# Reading the interface of a minibinder against a DUF2004 protein

The target, a DUF2004 domain-containing protein from Gammaproteobacteria (possibly one domain of it): MDKKVELALEAIKASRGTESGEYGIDLFVSHHLDELPAAVWLEILGKENPSFDDILSALVVAYVEDDVCDFTLPNDVTNYLISVSFDENGQVVDISMES

The starting 94-residue minibinder: MDEILGTFEFEVDGEDFVIEVRRSARTGVHVSLAPRPASPARMSITPPEQPVDLAARVTEEFARDMARAFIEGRRRGRLMEFMDEWREELSRLN

Predicted complex (target, then binder):
């Protein structure tokens, strides 16, 4: 696993329930729990009623560069991304919900 | 890194906003919205069809309308409706 991907996932997980997660991972999870049918969850996770942690574990890499890592759900079930941005020192500076 | 094509900073209902029009090799031209004070969390909206010159068509008035819609969407717990609606609004700027 790419070191930058690991840092980005760690940052997403740490943002849960914080101000930095309010328009990022918390919104991403709550939206998809409301909108995706149980059959879709069963297909991508093996569970009809996934927990927050289940959904975090299901994130897949959509895009990686030096300054950004994007994550989404498997099987193209969503148009939305969680995007993690890095500064020139490799530190996470932004976590956003992107369409 | 994204190229910043335009920046709008203003206050709506006592809350500060920064709205940026950006160009990315990854997503093309998109609009980023962050409430102030600057937060590490923001929302970015890429129109499904890129207007010819999105940066020139996003005016301060347009950005203020977007911020008002964000405030209302947040108040009603419907921020994803906000994102979907404004994805379409940006596409209509052609």
């Amino acid at each position: 696993m790419d070191k930058k991907v690991e840092l980005a996932l760690e940052a997403i997980k740490a943002s849960r329930g914080t101000e930095s997660g309010e328009y990022g991972i918390d919104l991403f999870v709550s939206h998809h729990l409301d909108e995706l049918p149980a059959a879709v969850w069963l297909e991508i996770l093996g569970k009809e009623n996934p927990s927050f942690d289940d959904i975090l574990s299901a994130l897949v890499v959509a895009y990686v560069e030096d300054d950004v890592c994007d994550f989404t759900l498997p099987n193209d079930v969503t148009n939305y991304l969680i995007s993690v941005s890095f500064d020139e020192n490799g530190q996470v500076v932004d976590i956003s919900m992107e369409s | 890194m994204d190229e910043i094509l335009g920046t709008f900073e203003f206050e709506v209902d006592g809350e500060d906003f920064v709205i940026e029009v950006r160009r990315s090799a990854r997503t093309g031209v998109h609009v980023s919205l962050a409430p102030r004070p600057a937060s590490p969390a923001r929302m970015s909206i890429t129109p499904p069809e890129q207007p010819v010159d999105l940066a020139a068509r996003v005016t301060e008035e347009f950005a203020r309308d977007m911020a008002r819609a964000f405030i209302e969407g947040r108040r009603r717990g419907r921020l994803m409706e906000f994102m979907d609606e404004w994805r379409e609004e940006l596409s209509r700027l052609n």

The site combined a strand edge with neighboring helices and loops. The binder's fourth strand paired with the backbone of target Met97 and Ser99, while its helices covered target Tyr23, Leu27, His31 and Tyr80. Binder arginines met the target's acidic Asp70, Asp94 and Glu98.

All structures and binding outcomes here were predicted from modeled interfaces, not measured. Each mutant was made from, and compared with, the best binder so far, called the parent sequence.

## The pairing strand and the loop before it

Changing binder proline 40 to isoleucine and alanine 41 to glycine was computed to be favorable. Pro40 had made a backbone hydrogen bond to target Ile95, whereas Ile40 nestled against target Ser20, Val93, Asp94 and Ile95. Position 41 traded contact with target Ser20 for a backbone hydrogen bond to Asp94, and binder Arg36 and Ser39 gained polar contacts with target Glu22 and Glu19, respectively. A more flexible loop may have settled more closely. Both changes entered the parent sequence.

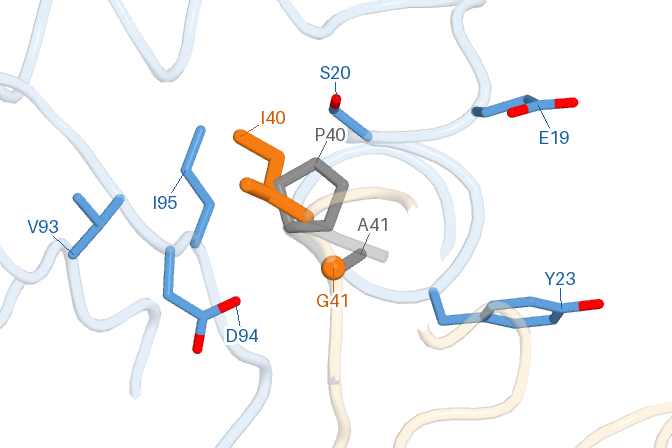
Proline 40 to isoleucine and alanine 41 to glycine near target Ser20, Val93, Asp94 and Ile95, with old side chains gray, new ones orange and target residues blue. The close-ups each come from a single predicted structure, whose polar contacts are dashed; the text follows the consensus of the predictions, so the two can differ.

With serine 44 to alanine and arginine 87 to lysine, the next mutant was expected to be a stronger binder. Ala44 preserved the strand pairing, so the hydroxyl appeared dispensable. Lys87 hydrogen-bonded to target Ser99, where arginine had only rested, and binder Thr46 gained backbone pairing with that residue. Both changes were kept, their separate effects unknown.

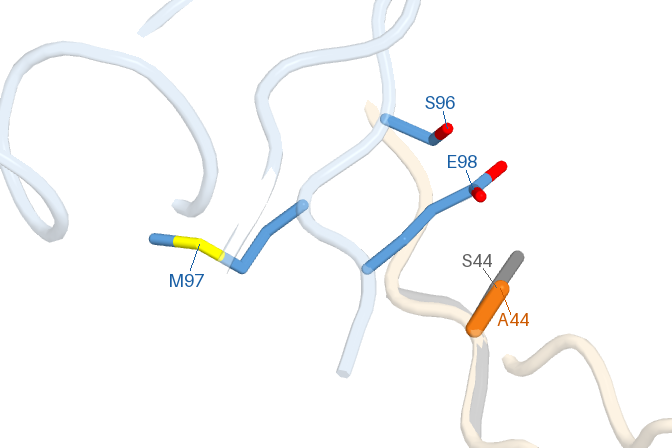
Serine 44 to alanine beside target Ser96, Met97 and Glu98.

Threonine 46 to leucine with methionine 83 to phenylalanine was predicted to be strongly deleterious. Both new side chains touched target Glu98, but binder positions 44 and 46 lost their backbone bonds to target Ser99. The extra bulk may have pried the strand end away.

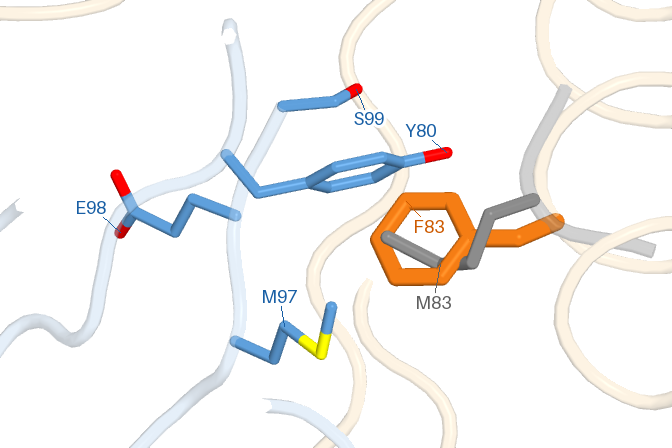
Methionine 83 to phenylalanine near target Tyr80, Met97 and Glu98.

A mutant carrying threonine 27 to valine and methionine 43 to phenylalanine was expected to bind more weakly. Position 27 lost only a glancing contact with target Glu98. Phe43 reached beyond target Tyr23 to Leu27 and Met97, yet binder Arg36 lost its salt bridge to target Glu22, and Ile40 left target Val93. Local gains apparently came at the loop's expense.

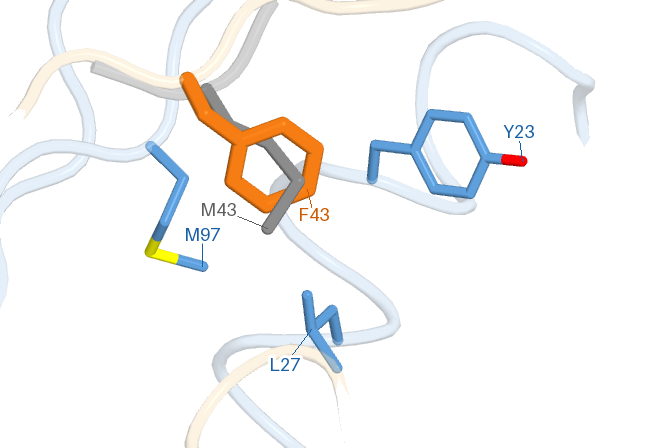
Methionine 43 to phenylalanine among target Tyr23, Leu27 and Met97.

Arginine 36 to tyrosine plus phenylalanine 70 to methionine was computed to be highly unfavorable. In the parent sequence, Arg36 had formed salt bridges with target Glu19 and Glu22, and Phe70 had leaned on target Tyr23. The mutant could not be placed reliably, so the lost charge and aromatic ring were only plausible causes.

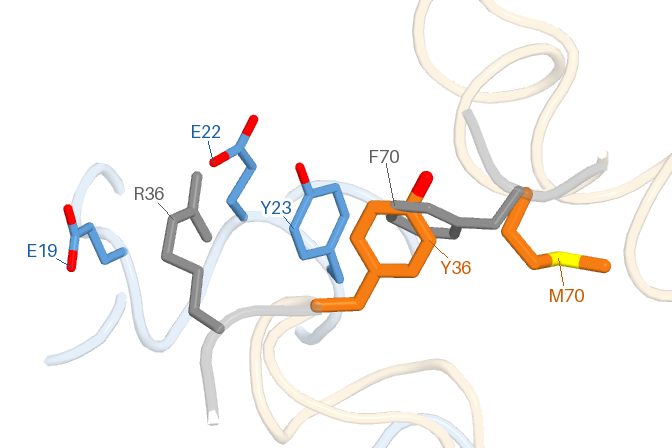
Arginine 36 to tyrosine and phenylalanine 70 to methionine, overlaid on the parent's pose near target Glu19, Glu22 and Tyr23.

Changing alanine 44 to methionine and lysine 87 to methionine gave a much weaker predicted binder. Met44 kept its pairing and added contact with target Ser96, but Met87 could not reproduce lysine's hydrogen bonds to target Ser99. Binder Thr46 also lost its strand pairing there, though it still made a hydrogen bond. Nonpolar contact seemed a poor substitute.

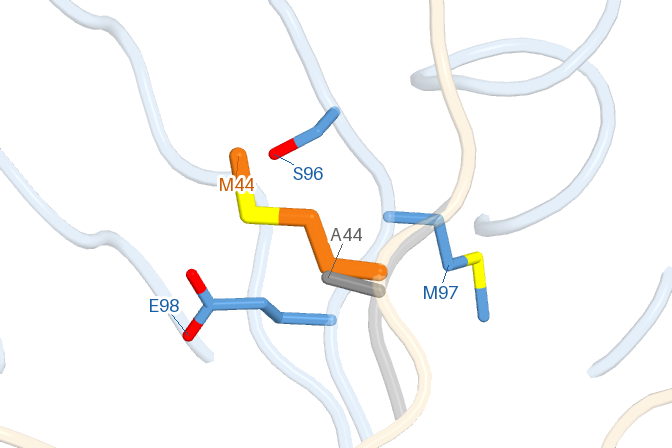
Alanine 44 to methionine beside target Ser96, Met97 and Glu98.

## The outer loops and the helical face

Methionine 1 to proline together with threonine 27 to valine was predicted to be beneficial. Pro1 merely grazed target Asp67, where Met1 had made a backbone hydrogen bond, and Val27 had no lasting target contact. The contacts did not explain the gain. Both changes joined the parent sequence, and the result suggested that Phe43 had been the liability when Val27 was tried earlier.

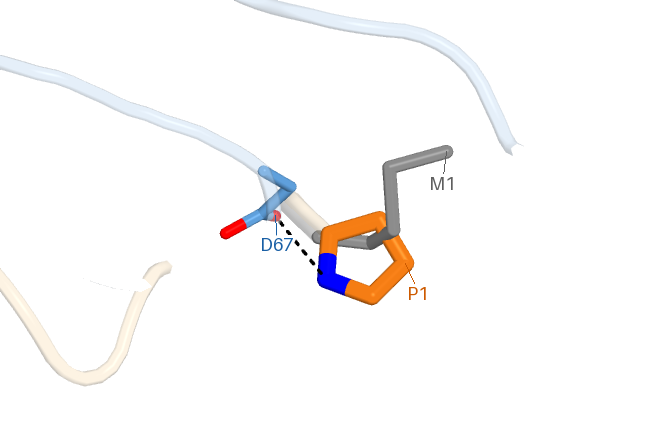
Methionine 1 to proline near target Asp67.

For arginine 26 to methionine and arginine 74 to methionine, the computed effect was very unfavorable. Arg26 had lain across target Tyr63 and Val68 and formed salt bridges with Asp70 and Glu98; Met26 retained only Tyr63. Met74 still touched target Tyr23 but lost the hydrogen bond. Methionine mimics arginine's nonpolar stem, so the charged tips probably mattered.

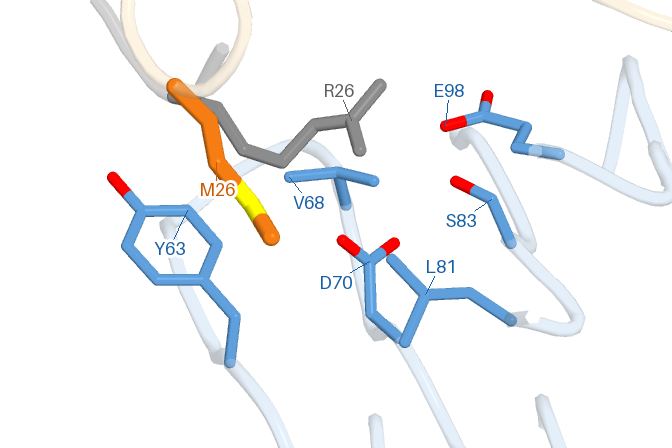
Arginine 26 to methionine near target Tyr63, Val68, Asp70 and Glu98.

Arginine 74 to valine with methionine 83 to isoleucine was expected to weaken binding greatly. Position 74 again lost its hydrogen bond to target Tyr23. Met83 had spanned target Tyr80, Met97 and Glu98, whereas Ile83 reached only Tyr80. Side chains that branch near the backbone may have lacked the necessary reach.

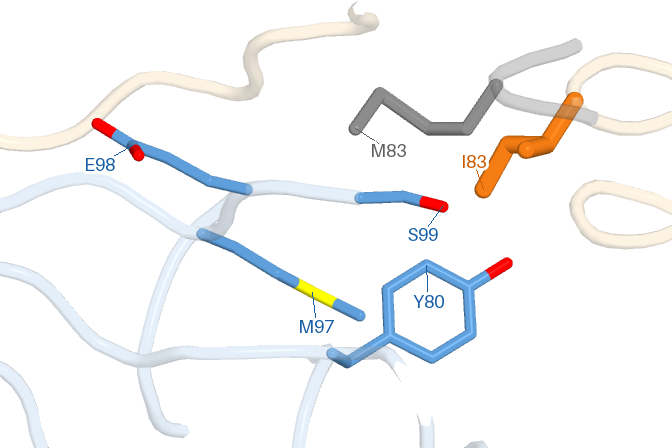
Methionine 83 to isoleucine near target Tyr80, Met97 and Glu98.

The combination of methionine 43 to valine and methionine 80 to valine was predicted to be deleterious. Val43 scarcely reached target Tyr23, on which methionine had rested. Binder Val80 kept its packing partners but lost a backbone hydrogen bond to target Tyr80. Shortening both side chains likely loosened this hydrophobic patch.

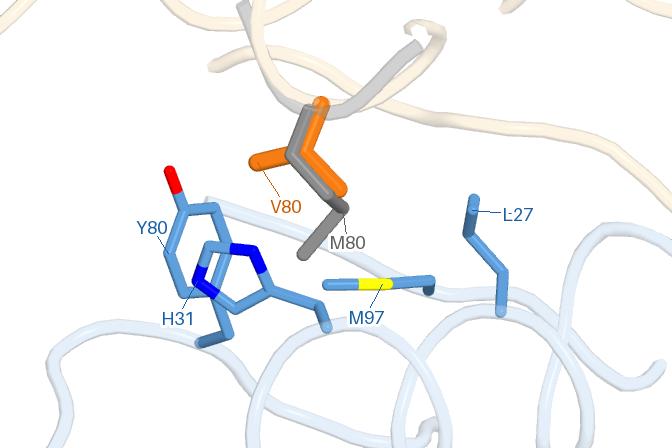
Binder methionine 80 to valine among target Leu27, His31, Tyr80 and Met97.

## Where the loop, strand and helices meet the target

A mutant with isoleucine 40 to valine and methionine 83 to valine was expected to be a far weaker binder. Val40 only brushed the patch around target Val93 that isoleucine had covered, and Val83 hardly met target Tyr80. Binder Arg36 also lost its salt bridges. Hydrophobic character without sufficient size seemed inadequate.

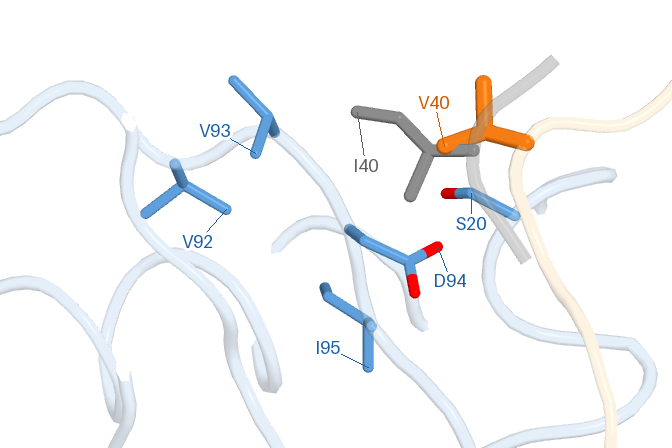
Isoleucine 40 to valine near target Ser20, Val93, Asp94 and Ile95.

Arginine 42 to histidine and phenylalanine 70 to arginine were together computed to be sharply unfavorable. Arg42 had combined a salt bridge to target Asp94 with backbone pairing to Ile95 and Met97. No trustworthy bound arrangement emerged. Histidine, shorter and mostly uncharged, may have forfeited the bridge, while Arg70 replaced an aromatic neighbor of target Tyr23 with a charge.

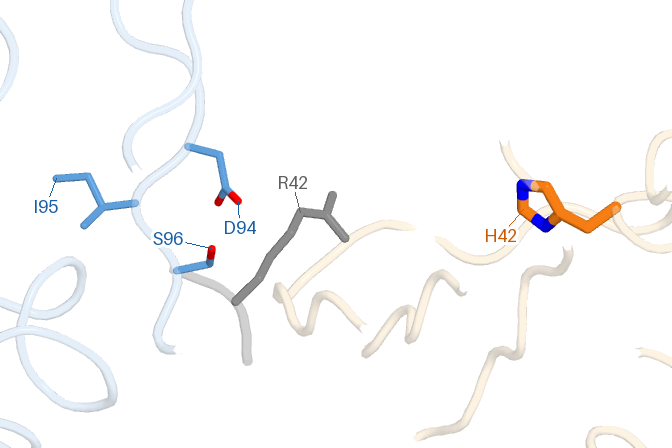
Arginine 42 to histidine, overlaid on the parent's pose beside target Asp94, Ile95 and Ser96.

Changing glycine 41 to arginine and lysine 87 to glutamate was predicted to be severely deleterious. Arg41 gave up the backbone bond to target Asp94 and formed a salt bridge with target Glu22, while binder Arg36 lost its own bridges, perhaps through competition. Glu87 still hydrogen-bonded to target Ser99, but no longer to its backbone, and brought negative charge toward an acidic region.

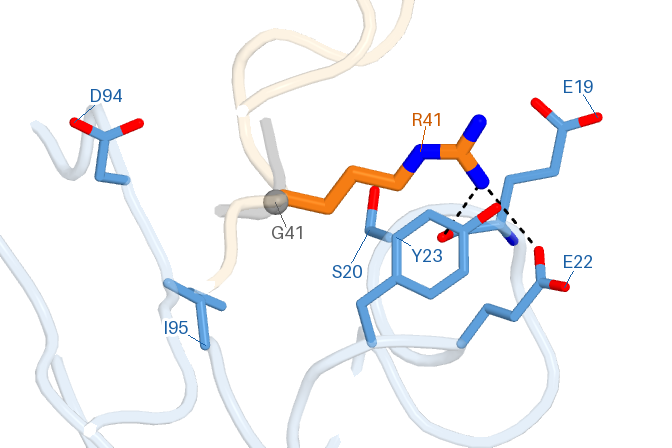
Glycine 41 to arginine near target Glu19, Glu22, Tyr23 and Asp94.

Alanine 44 to leucine with aspartate 84 to threonine yielded a much weaker expected binder. Leu44 added contact with target Ser96 but lost its pairing to Ser99. Thr84 lacked aspartate's hydrogen bond to target Tyr80, and binder Arg36's salt bridges disappeared. As with Met44, bulk may have disturbed the strand end, though neither was tested alone.

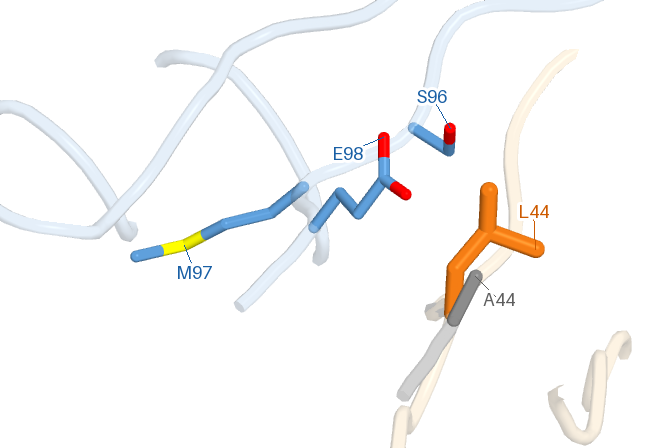
Alanine 44 to leucine beside target Ser96, Met97 and Glu98.

Isoleucine 40 to glutamate plus alanine 44 to proline was computed to be strongly unfavorable. The model found no dependable placement, leaving only chemical inference. Glu40 would put an acid where isoleucine had contacted target Asp94, and proline lacks the amide hydrogen that Ala44 could donate in strand pairing.

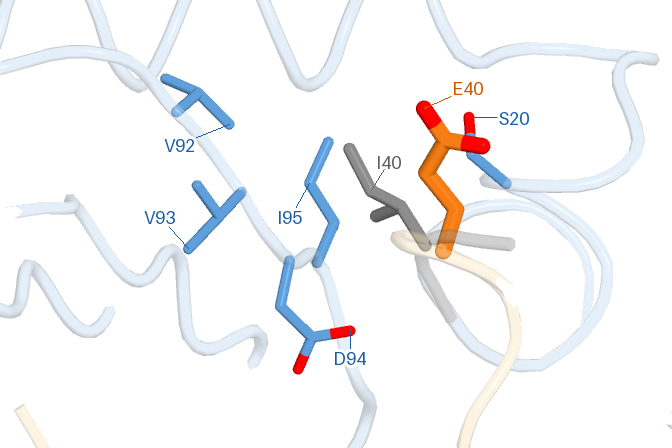
Isoleucine 40 to glutamate near target Ser20, Val93, Asp94 and Ile95.

For leucine 79 to isoleucine with lysine 87 to serine, the prediction was markedly deleterious. Ile79 retained leucine's contacts with target Tyr23 and Leu27, but Ser87 no longer held target Ser99, probably being too short. Binder Arg74 and Met83 also lost packing against target Tyr23 and Met97, respectively, so altered branching at position 79 could have contributed.

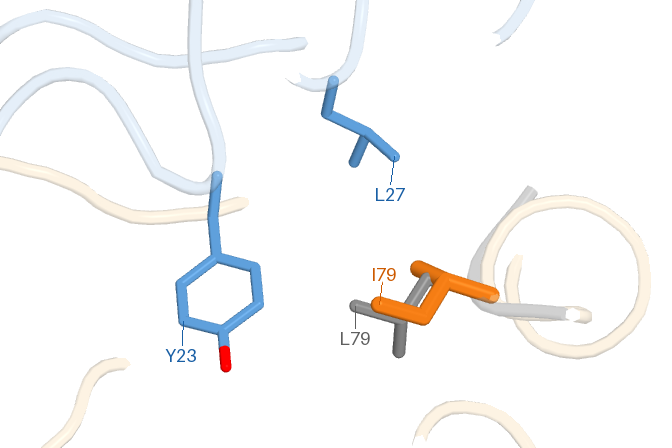
Leucine 79 to isoleucine beside target Tyr23 and Leu27.

## The whole interface

The best design overall: PDEILGTFEFEVDGEDFVIEVRRSARVGVHVSLAPRPASIGRMAITPPEQPVDLAARVTEEFARDMARAFIEGRRRGRLMEFMDEWKEELSRLN

It carried methionine 1 to proline, threonine 27 to valine, proline 40 to isoleucine, alanine 41 to glycine, serine 44 to alanine and arginine 87 to lysine. It was expected to be a far stronger binder than the starting design, and its interface was modeled with confidence.

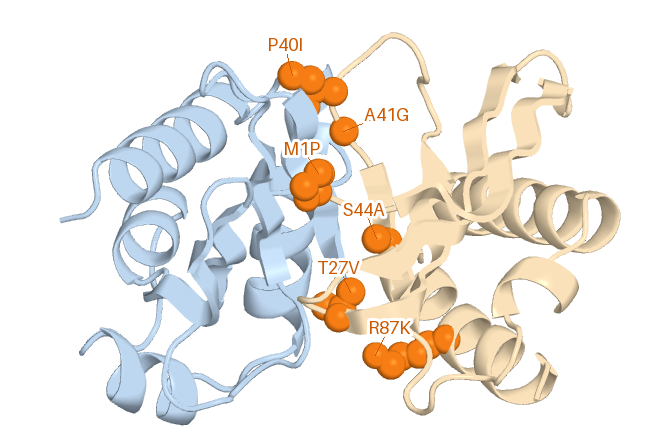
The final complex, with the target pale blue, the binder pale orange and side chains that differ from the start as orange spheres.

The predictions favored a binder whose residues 42, 44 and 46 paired with the backbone of target Ile95, Met97 and Ser99, with a small alanine at 44 and Lys87 hydrogen-bonding to the strand's end. In the preceding loop, they favored a sizable hydrophobic residue, Ile40, followed by flexible Gly41. Binder arginines at 26, 36 and 42 complemented the target's acidic patches. Around target Tyr23 and Tyr80, the preferred binder offered long, flexible methionines at 43, 80 and 83, packing from Phe70 and Leu79, and hydrogen bonds from Arg74 and Asp84.

The predictions disfavored removing those arginines or Lys87, shortening the methionines, and placing phenylalanine at 43 or 83. They also went against bulk at 41, 44 or 46, proline at 44, and valine or glutamate at 40. Because changes always came in pairs, each preference at a single position remained an inference.